# Fitting a minibinder to a Streptomyces arylamine N-acetyltransferase family protein

The binder covers a broad surface on this Streptomyces arylamine N-acetyltransferase family protein. Its opening strand pairs with target strands on either side, a loop crosses an aromatic patch, and its helical portion rests against neighbouring loops and helices. All structures and binding effects described here are computed, not measured.

Target: MLSASKTQQYLRRLGLPAPRAPSVAGLFALHRAHVEQVPYETLEIQLGRPTTVDPYESADRIMRGRGGYCYHLNGAFATLLTTLGYEVQWHVAGLQPDAGMPAGANGNHVALTVECEGRTWFADVGLADALHEPMPLREGTYQQGLMTFGLRPSAAEPGGWRFDHDPKDPSREWTS

Starting binder, 63 residues: MRRLYFSPLPPEEMDARVVPDYEELLKALVELIERVLENRDPGSPYFRRFYRQQFQALEELLR

Structure prediction before any mutation:
Amino acid sequence: MLSASKTQQYLRRLGLPAPRAPSVAGLFALHRAHVEQVPYETLEIQLGRPTTVDPYESADRIMRGRGGYCYHLNGAFATLLTTLGYEVQWHVAGLQPDAGMPAGANGNHVALTVECEGRTWFADVGLADALHEPMPLREGTYQQGLMTFGLRPSAAEPGGWRFDHDPKDPSREWTS
Amino acid sequence: MRRLYFSPLPPEEMDARVVPDYEELLKALVELIERVLENRDPGSPYFRRFYRQQFQALEELLR
């Protein structure tokens, strides 16, 4: 759990007021603010300044004006949400950028789901070019602005999911 | 980032051994720029946000 002082600092970093009790509207506002204000970046790592993926260290770095990659971003976001009273679940995940890469949740990513107002929401602030806001954890096709996303149960992850970014792009068609 | 798979199971612990290759990030950025220039696409909201955020992150690092 983040301290009250750090929680306030994190919300200021996001440009948000102190939130009320957990709500879908609050979750959406937090997610949107996070992707708008906190960059996907690896600059300190590239300069040889190592980081951990401890979610509290990641939150502290974000509060100091840094961003992070997926483990930093989603780890810190999950910690903020949990501190605010949201019910958050962490999921081992795997990005497959093209058909030549392994399918499945190989651990190169972490994803989140949030139970709120009787629904499970897929949340991810650790993908530089994807979710602006949460989407229902339910098979379907979804629009967020100009982006089309797909979500389906995955054969590669029994009991898990496959999220497709822009599933109608012909240059990226493949199966798994 | 085309597909993301996620398991119903949490990670046993956060594993720092999986760090994105910066070369792959730069390659993805170049490909996105080429697509915008070829199609005269003014860019998606994600593209413009991504660029703005990179400059902001660099400025913050240099303070």

Each mutant is compared with the baseline, the best design so far. Mutated residues belong to the binder, and the residues they touch belong to the target.

## 1. D15E/L25A

Loop residue D15 grazes target V53, and L25, in the first helix, grazes target Y40. Does D15E/L25A make the binder stick better?

Result: No, predicted binding stays roughly level, and the baseline stands. E15 has no steady partner, while A25 packs on target Y69. Neither original contact seems to contribute much.

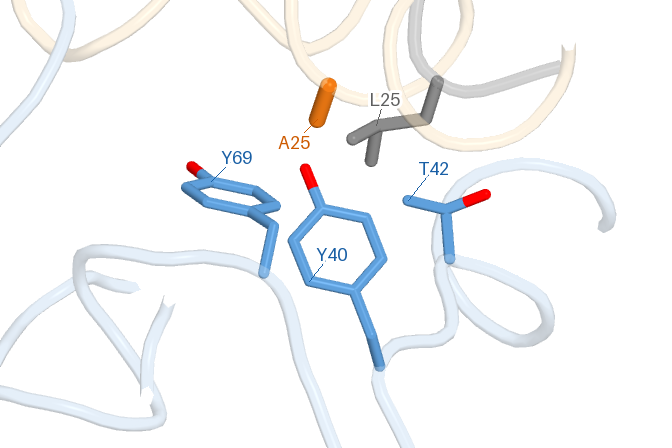
L25A near target Y40, T42 and Y69, with the old side chain gray, the new one orange and target residues blue. Each close-up shows one of several predicted models, with close polar atoms joined by dashes; some don't hold up in repeat predictions, and the text doesn't count them.

## 2. A16S/L25I/L61I

Loop residue A16 has no steady partner, L25 brushes target Y40, and L61, in the second helix, packs on target L43, L47 and R66. Is A16S/L25I/L61I tighter or looser than the baseline?

Result: Neither, by prediction, so the baseline stays. The mutant cannot be placed reliably, which leaves the tie doubtful and unexplained.

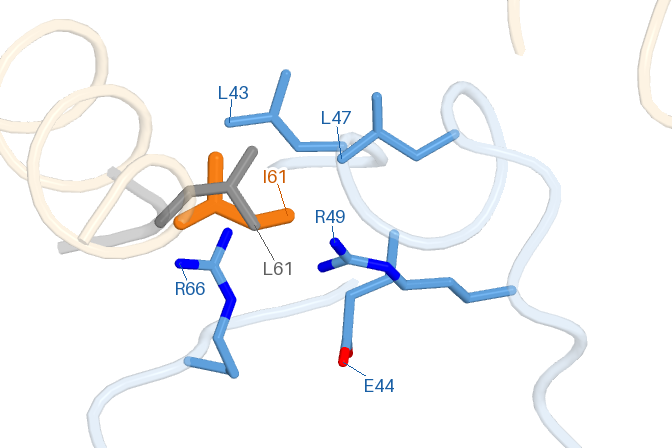
L61I beside target L43, L47 and R66.

## 3. L29H/R40Y

Neither L29 in the first helix nor loop residue R40 holds a steady contact. How would L29H/R40Y change the interaction?

Result: It is predicted to strengthen it, and this becomes the baseline. H29 packs on target Y40, E41 and T42 and hydrogen-bonds to T42, while binder Y40 grazes target D129 and M147. Histidine's polar ring plausibly suits this partly polar loop, though neither mutation is tested alone.

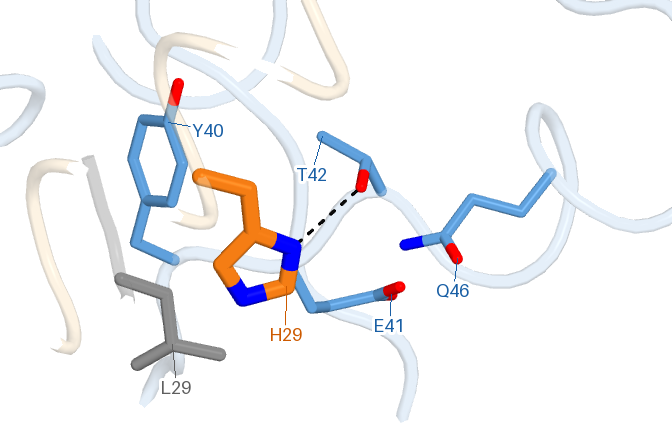
L29H beside target Y40, E41 and T42.

## 4. R35N/A57R/L58K

In the helices, R35 forms a salt bridge with target D129, A57 packs on E41 and bonds through its backbone to R66, and L58 brushes L43. Does R35N/A57R/L58K improve binding?

Result: No, predicted binding worsens, and no dependable pose emerges. Removing the salt bridge and adding positive charge near target R66 are both possible costs.

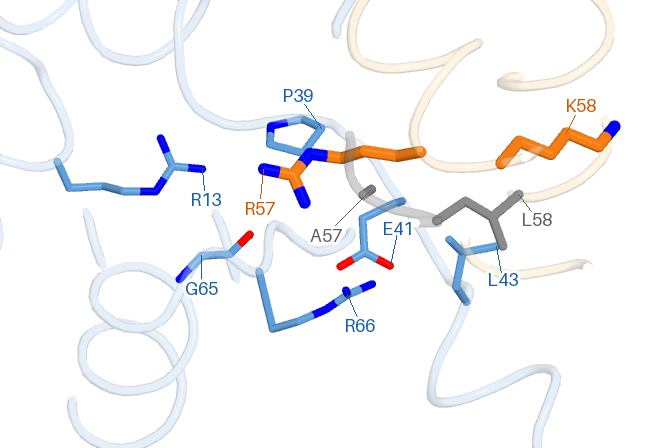
A57R and L58K near target E41, L43 and R66.

## 5. M1E/L4M/A57Q

On the strand, M1 touches target D164 and D166, and L4 packs on L95, H109 and F163. A57 lies against target E41. Is M1E/L4M/A57Q tighter or looser?

Result: Looser, the prediction says, with an uncertain placement. Glutamate may be repelled by the aspartates, and the longer side chains at 4 and 57 may fit poorly.

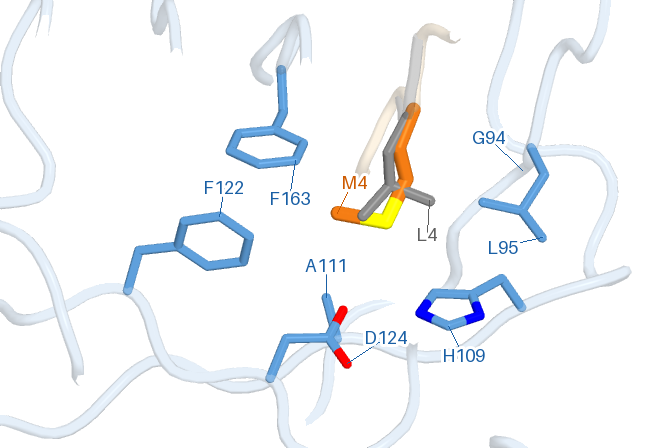
L4M among target L95, H109 and F163.

## 6. R2Q/A57R

Strand residue R2 packs on target L95, hydrogen-bonds to H165 and forms a salt bridge with D129. A57 sits by target E41 and R66. How would R2Q/A57R change the interaction?

Result: It is expected to weaken it, and the pose is unresolved. Glutamine cannot keep the salt bridge, but position 57, changed in the two preceding mutants as well, is also suspect.

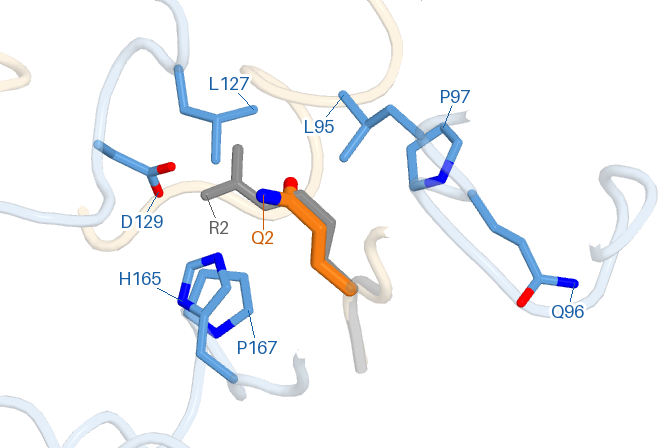
R2Q near target L95, D129 and H165.

## 7. R2W/Y5H/R35L

R2 and R35 both pair with target D129. Strand residue Y5 hydrogen-bonds to target Q96 and packs on A103, G104, A156 and R162. Does R2W/Y5H/R35L make the binder stick better?

Result: No, computed binding is worse, without a trustworthy pose. Losing both arginine partners of target D129 could explain this, although histidine's shorter reach may also matter.

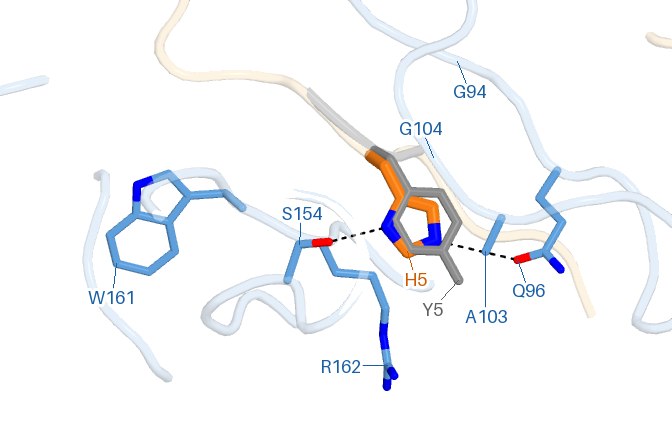
Y5H near target Q96, G104 and R162.

## 8. L9H/D15S

In the loop, L9 bonds backbone to backbone with target V92, and D15 skims V53. Is L9H/D15S tighter or looser?

Result: Neither; predicted affinity is about the same, and the baseline stays. H9 keeps the backbone bond, and S15 has no steady contact. These side chains probably contribute little.

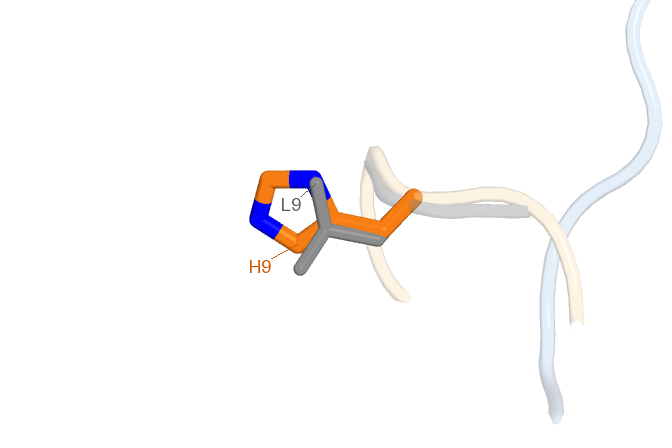
L9H, with no target residue close enough to draw.

## 9. L4F/Y5N/P8R

L4 packs on target L95, H109 and F163, Y5 lies across Q96 and R162, and loop residue P8 touches G159. How would L4F/Y5N/P8R change the interaction?

Result: The model predicts weakening and cannot settle on a pose. Phenylalanine may crowd the leucine's site, while the other mutations give up a ring's packing and proline's rigidity.

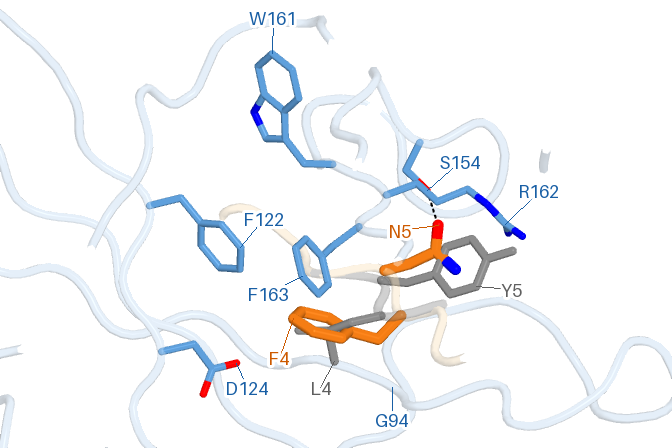
Y5N and L4F near target G94, R162 and F163.

## 10. R2Y/L25A/A28Q

R2 contacts target L95, D129 and H165. In the first helix, L25 now packs on target I45 and Y69, and A28 brushes target Y40. Does R2Y/L25A/A28Q improve binding?

Result: Yes, predicted binding improves greatly, making this the baseline. Y2 packs on target L95, P97, L127 and H165 and hydrogen-bonds to D129. A25 keeps the Y69 contact, and Q28 bonds to the backbone of target N108. Tyrosine may combine nonpolar packing with a partner for the aspartate, but the credit is shared.

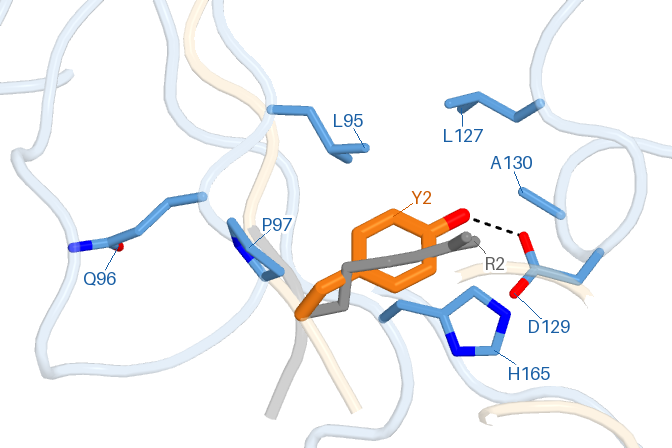
R2Y among target L95, P97, L127, D129 and H165.

## 11. L4K/P11A/Y22F

L4 rests on target L95, H109 and F163, and loop residue P11 on W90, H91 and V92. Y22, in the first helix, packs on target I45 and bonds to T51's backbone. Is L4K/P11A/Y22F tighter or looser?

Result: Much looser, as modelled. K4 gains a salt bridge with target D124, A11 contacts only W90, and F22 loses the hydrogen bond. Placing a charge in a largely nonpolar site and shedding proline's packing may outweigh the new bridge.

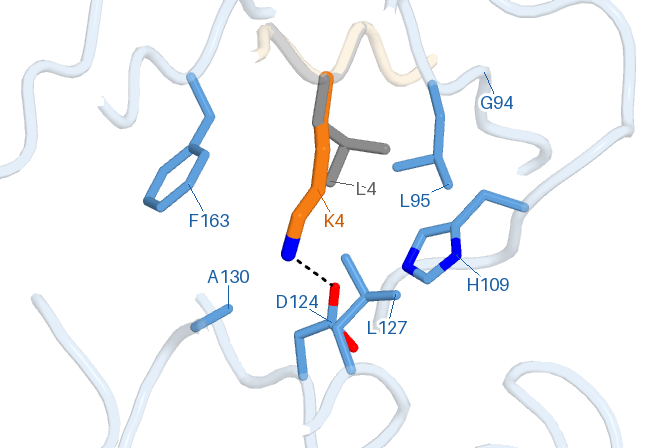
L4K near target L95, D124 and F163.

## 12. Y5M/R49P/E60Y

Y5 bonds to target Q96 and packs broadly around it. In the second helix, R49 grazes target E36 and H132, and E60 touches G65. How would Y5M/R49P/E60Y change the interaction?

Result: It is predicted to weaken it sharply. M5 keeps target G104 and R162 but loses Q96, P49 has no steady partner, and Y60 still touches G65. The lost side-chain hydrogen bond may matter, and proline may distort the helix.

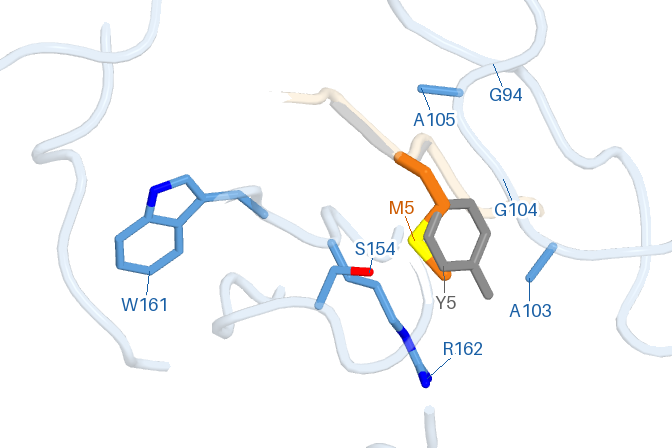
Y5M beside target G104 and R162.

## 13. P11A/Q28E/E60K

P11 covers target W90, H91 and V92, Q28 bonds to N108's backbone, and E60 touches G65. Does P11A/Q28E/E60K make the binder stick better?

Result: No, predicted binding is far worse. A11 again keeps only target W90, and both E28 and K60 make just glancing contact. Proline's loss probably unsettles the loop, and glutamate cannot donate a hydrogen bond as glutamine does.

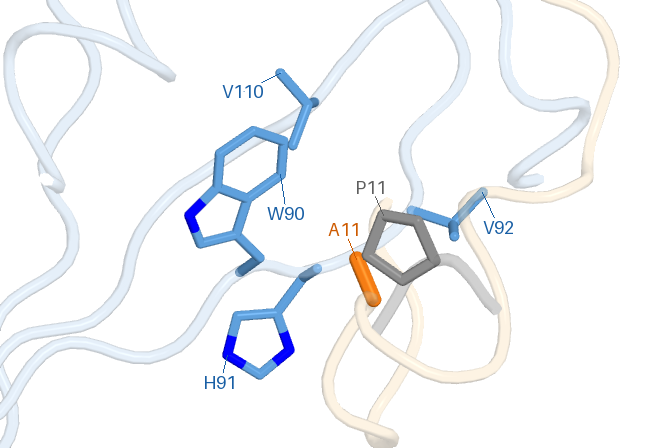
P11A beside target W90, H91 and V92.

## 14. R3H/F6W/A57L

On the strand, R3 forms a salt bridge with target D164, and F6 fills a pocket including A93, A111, F122, L137 and W161. A57 touches target P39, E41 and R66. Is R3H/F6W/A57L tighter or looser?

Result: Looser, by prediction. H3 trades the bridge for a hydrogen bond, W6 also reaches target F163, and L57 packs on E41 and L43 but loses the backbone bond to R66. Every replacement of A57 accompanies a predicted decline, hinting at limited room.

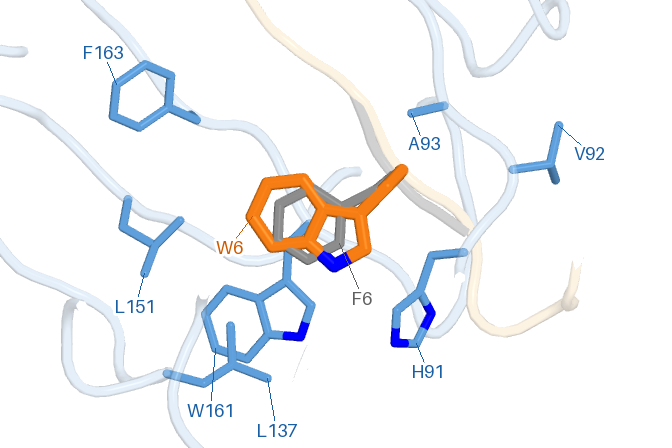
F6W among target A93, L137, W161 and F163.

## 15. L4V/P20L/Y22F

L4 packs on target L95, H109 and F163, loop residue P20 touches Y69 and Y71, and Y22 bonds to T51's backbone. How would L4V/P20L/Y22F change the interaction?

Result: Little change is predicted, so the baseline stays. V4 packs on target L95, L127 and F163, L20 loses steady contact, and F22 keeps only I45. Compact, nonpolar valine seems tolerated. So does Y22F, which points to L4K or P11A in mutant 11.

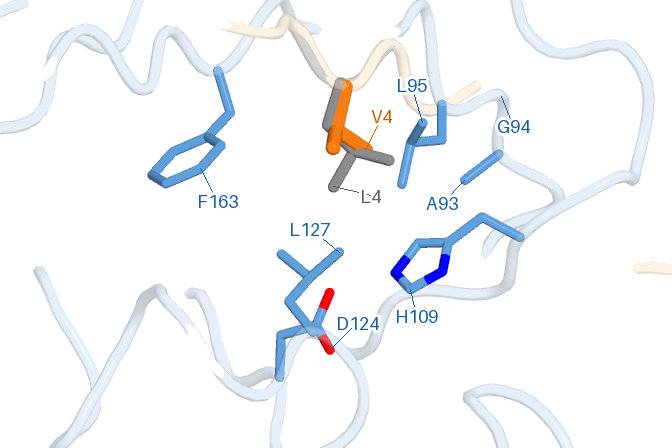
L4V near target L95, L127 and F163.

## 16. Y5E/P20V/L37A

Y5 contacts target Q96 and R162, P20 rests on Y69 and Y71, and L37, in the first helix, has no steady partner. Does Y5E/P20V/L37A improve binding?

Result: Yes, computed binding improves, and this becomes the baseline. E5 hydrogen-bonds to target S154 and packs on G104 and R162, V20 touches V53, and A37 remains unengaged. A negative charge may suit the neighbourhood of R162, though no salt bridge appears and the mutations are not separated.

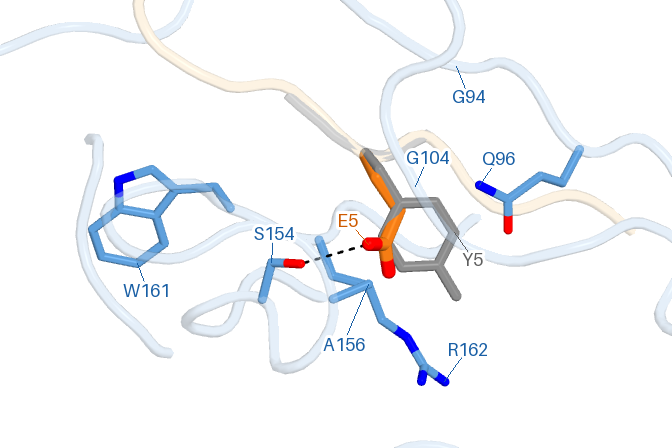
Y5E near target G104, S154 and R162.

## 17. E5R/V20T/Y40F

E5 bonds to target S154, and V20 touches V53. Binder Y40 now bonds to the backbone of target D129 and packs on M147. Is E5R/V20T/Y40F tighter or looser?

Result: Far looser, the model predicts. R5 bonds to target Q96 and S176 but brings positive charge close to R162. T20 keeps V53, while F40 loses steady contact. Repulsion and the missing tyrosine hydroxyl are both plausible causes.

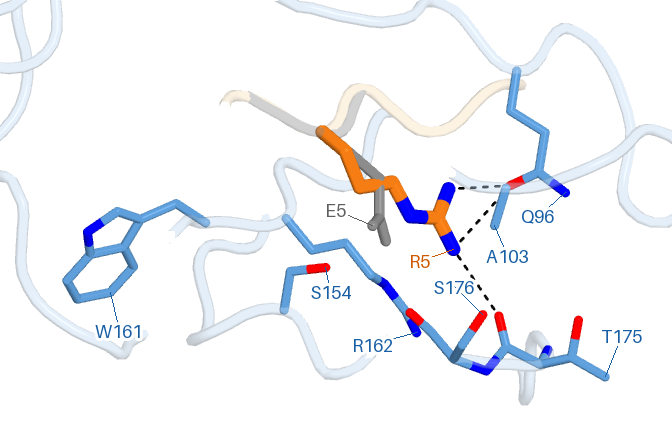
E5R near target Q96, R162 and S176.

## 18. E24L/A25F/L26H

Along the first helix, E24 hydrogen-bonds to target N108, A25 touches Y69, and L26 packs on T42, I45 and Q46. How would E24L/A25F/L26H change the interaction?

Result: It is expected to weaken it. L24 loses the hydrogen bond, F25 spreads over target Y69, C70, Y71 and N108, and H26 bonds to Q46 but leaves T42 and I45. The added aromatic contact apparently fails to repay these losses.

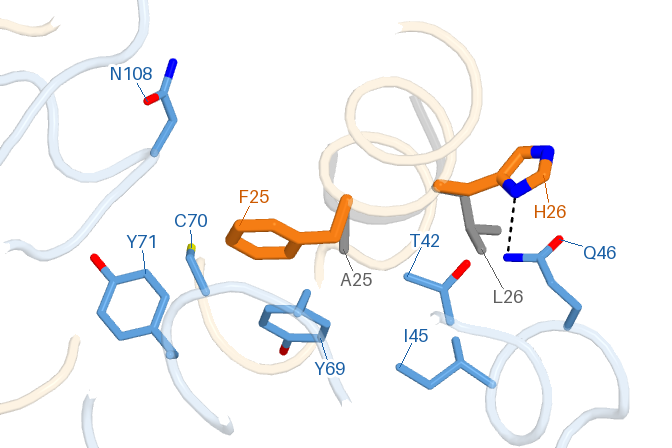
A25F and L26H near target I45, Q46, Y69 and Y71.

## 19. V18R/D41A/Y46T

In the loops, V18 packs on target Y71 and D41 has no steady partner. Y46, in the second helix, touches target M147. Does V18R/D41A/Y46T make the binder stick better?

Result: Yes, predicted binding improves, and the mutations are kept. R18 packs on target V53 and Y71, bonding to V53's backbone and to Y71. A41 touches target S176, and T46 touches D129. Arginine's long stem and polar tip may suit the tyrosine, though all three mutations could contribute.

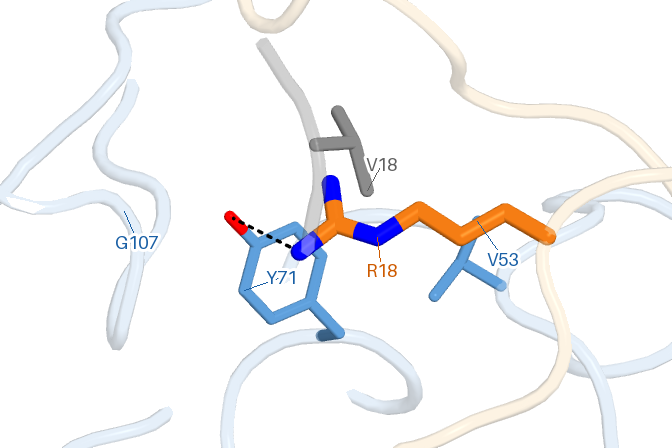
V18R beside target V53 and Y71.

## The best design

Mutant 19 is the best overall, with a confidently modelled interface and much stronger predicted binding than the start. It carries R2Y/Y5E/V18R/P20V/L25A/A28Q/L29H/L37A/R40Y/D41A/Y46T.

Final binder: MYRLEFSPLPPEEMDARRVVDYEEALKQHVELIERVAENYAPGSPTFRRFYRQQFQALEELLR

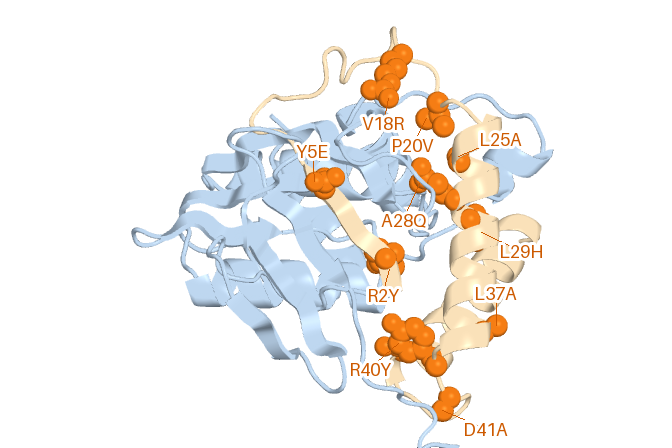
The final complex, with the target pale blue, the binder pale orange and side chains that differ from the start as orange spheres.

## What this target wants

The predictions favor a binder strand whose backbone pairs with target G94, Q96, W161, F163 and H165. Along it, they favor tyrosine at 2 for packing and bonding to target D129, leucine or valine at 4, glutamate at 5 near target R162, and phenylalanine in the pocket at 6. In the following loop, they favor proline at 11 against target W90 and arginine at 18 against target Y71.

Elsewhere, the preferred designs offer hydrogen bonds from binder Q28 to target N108, binder H29 to target T42 and binder Y40 to target D129. They retain binder R35's salt bridge and have alanine at 25 and 57.

Because the mutations come in groups, each preference is an inference. With that caution, the predictions argue against positive charge at binder positions 4 and 5, alanine at 11, glutamate at 28, proline at 49 and larger side chains at 57.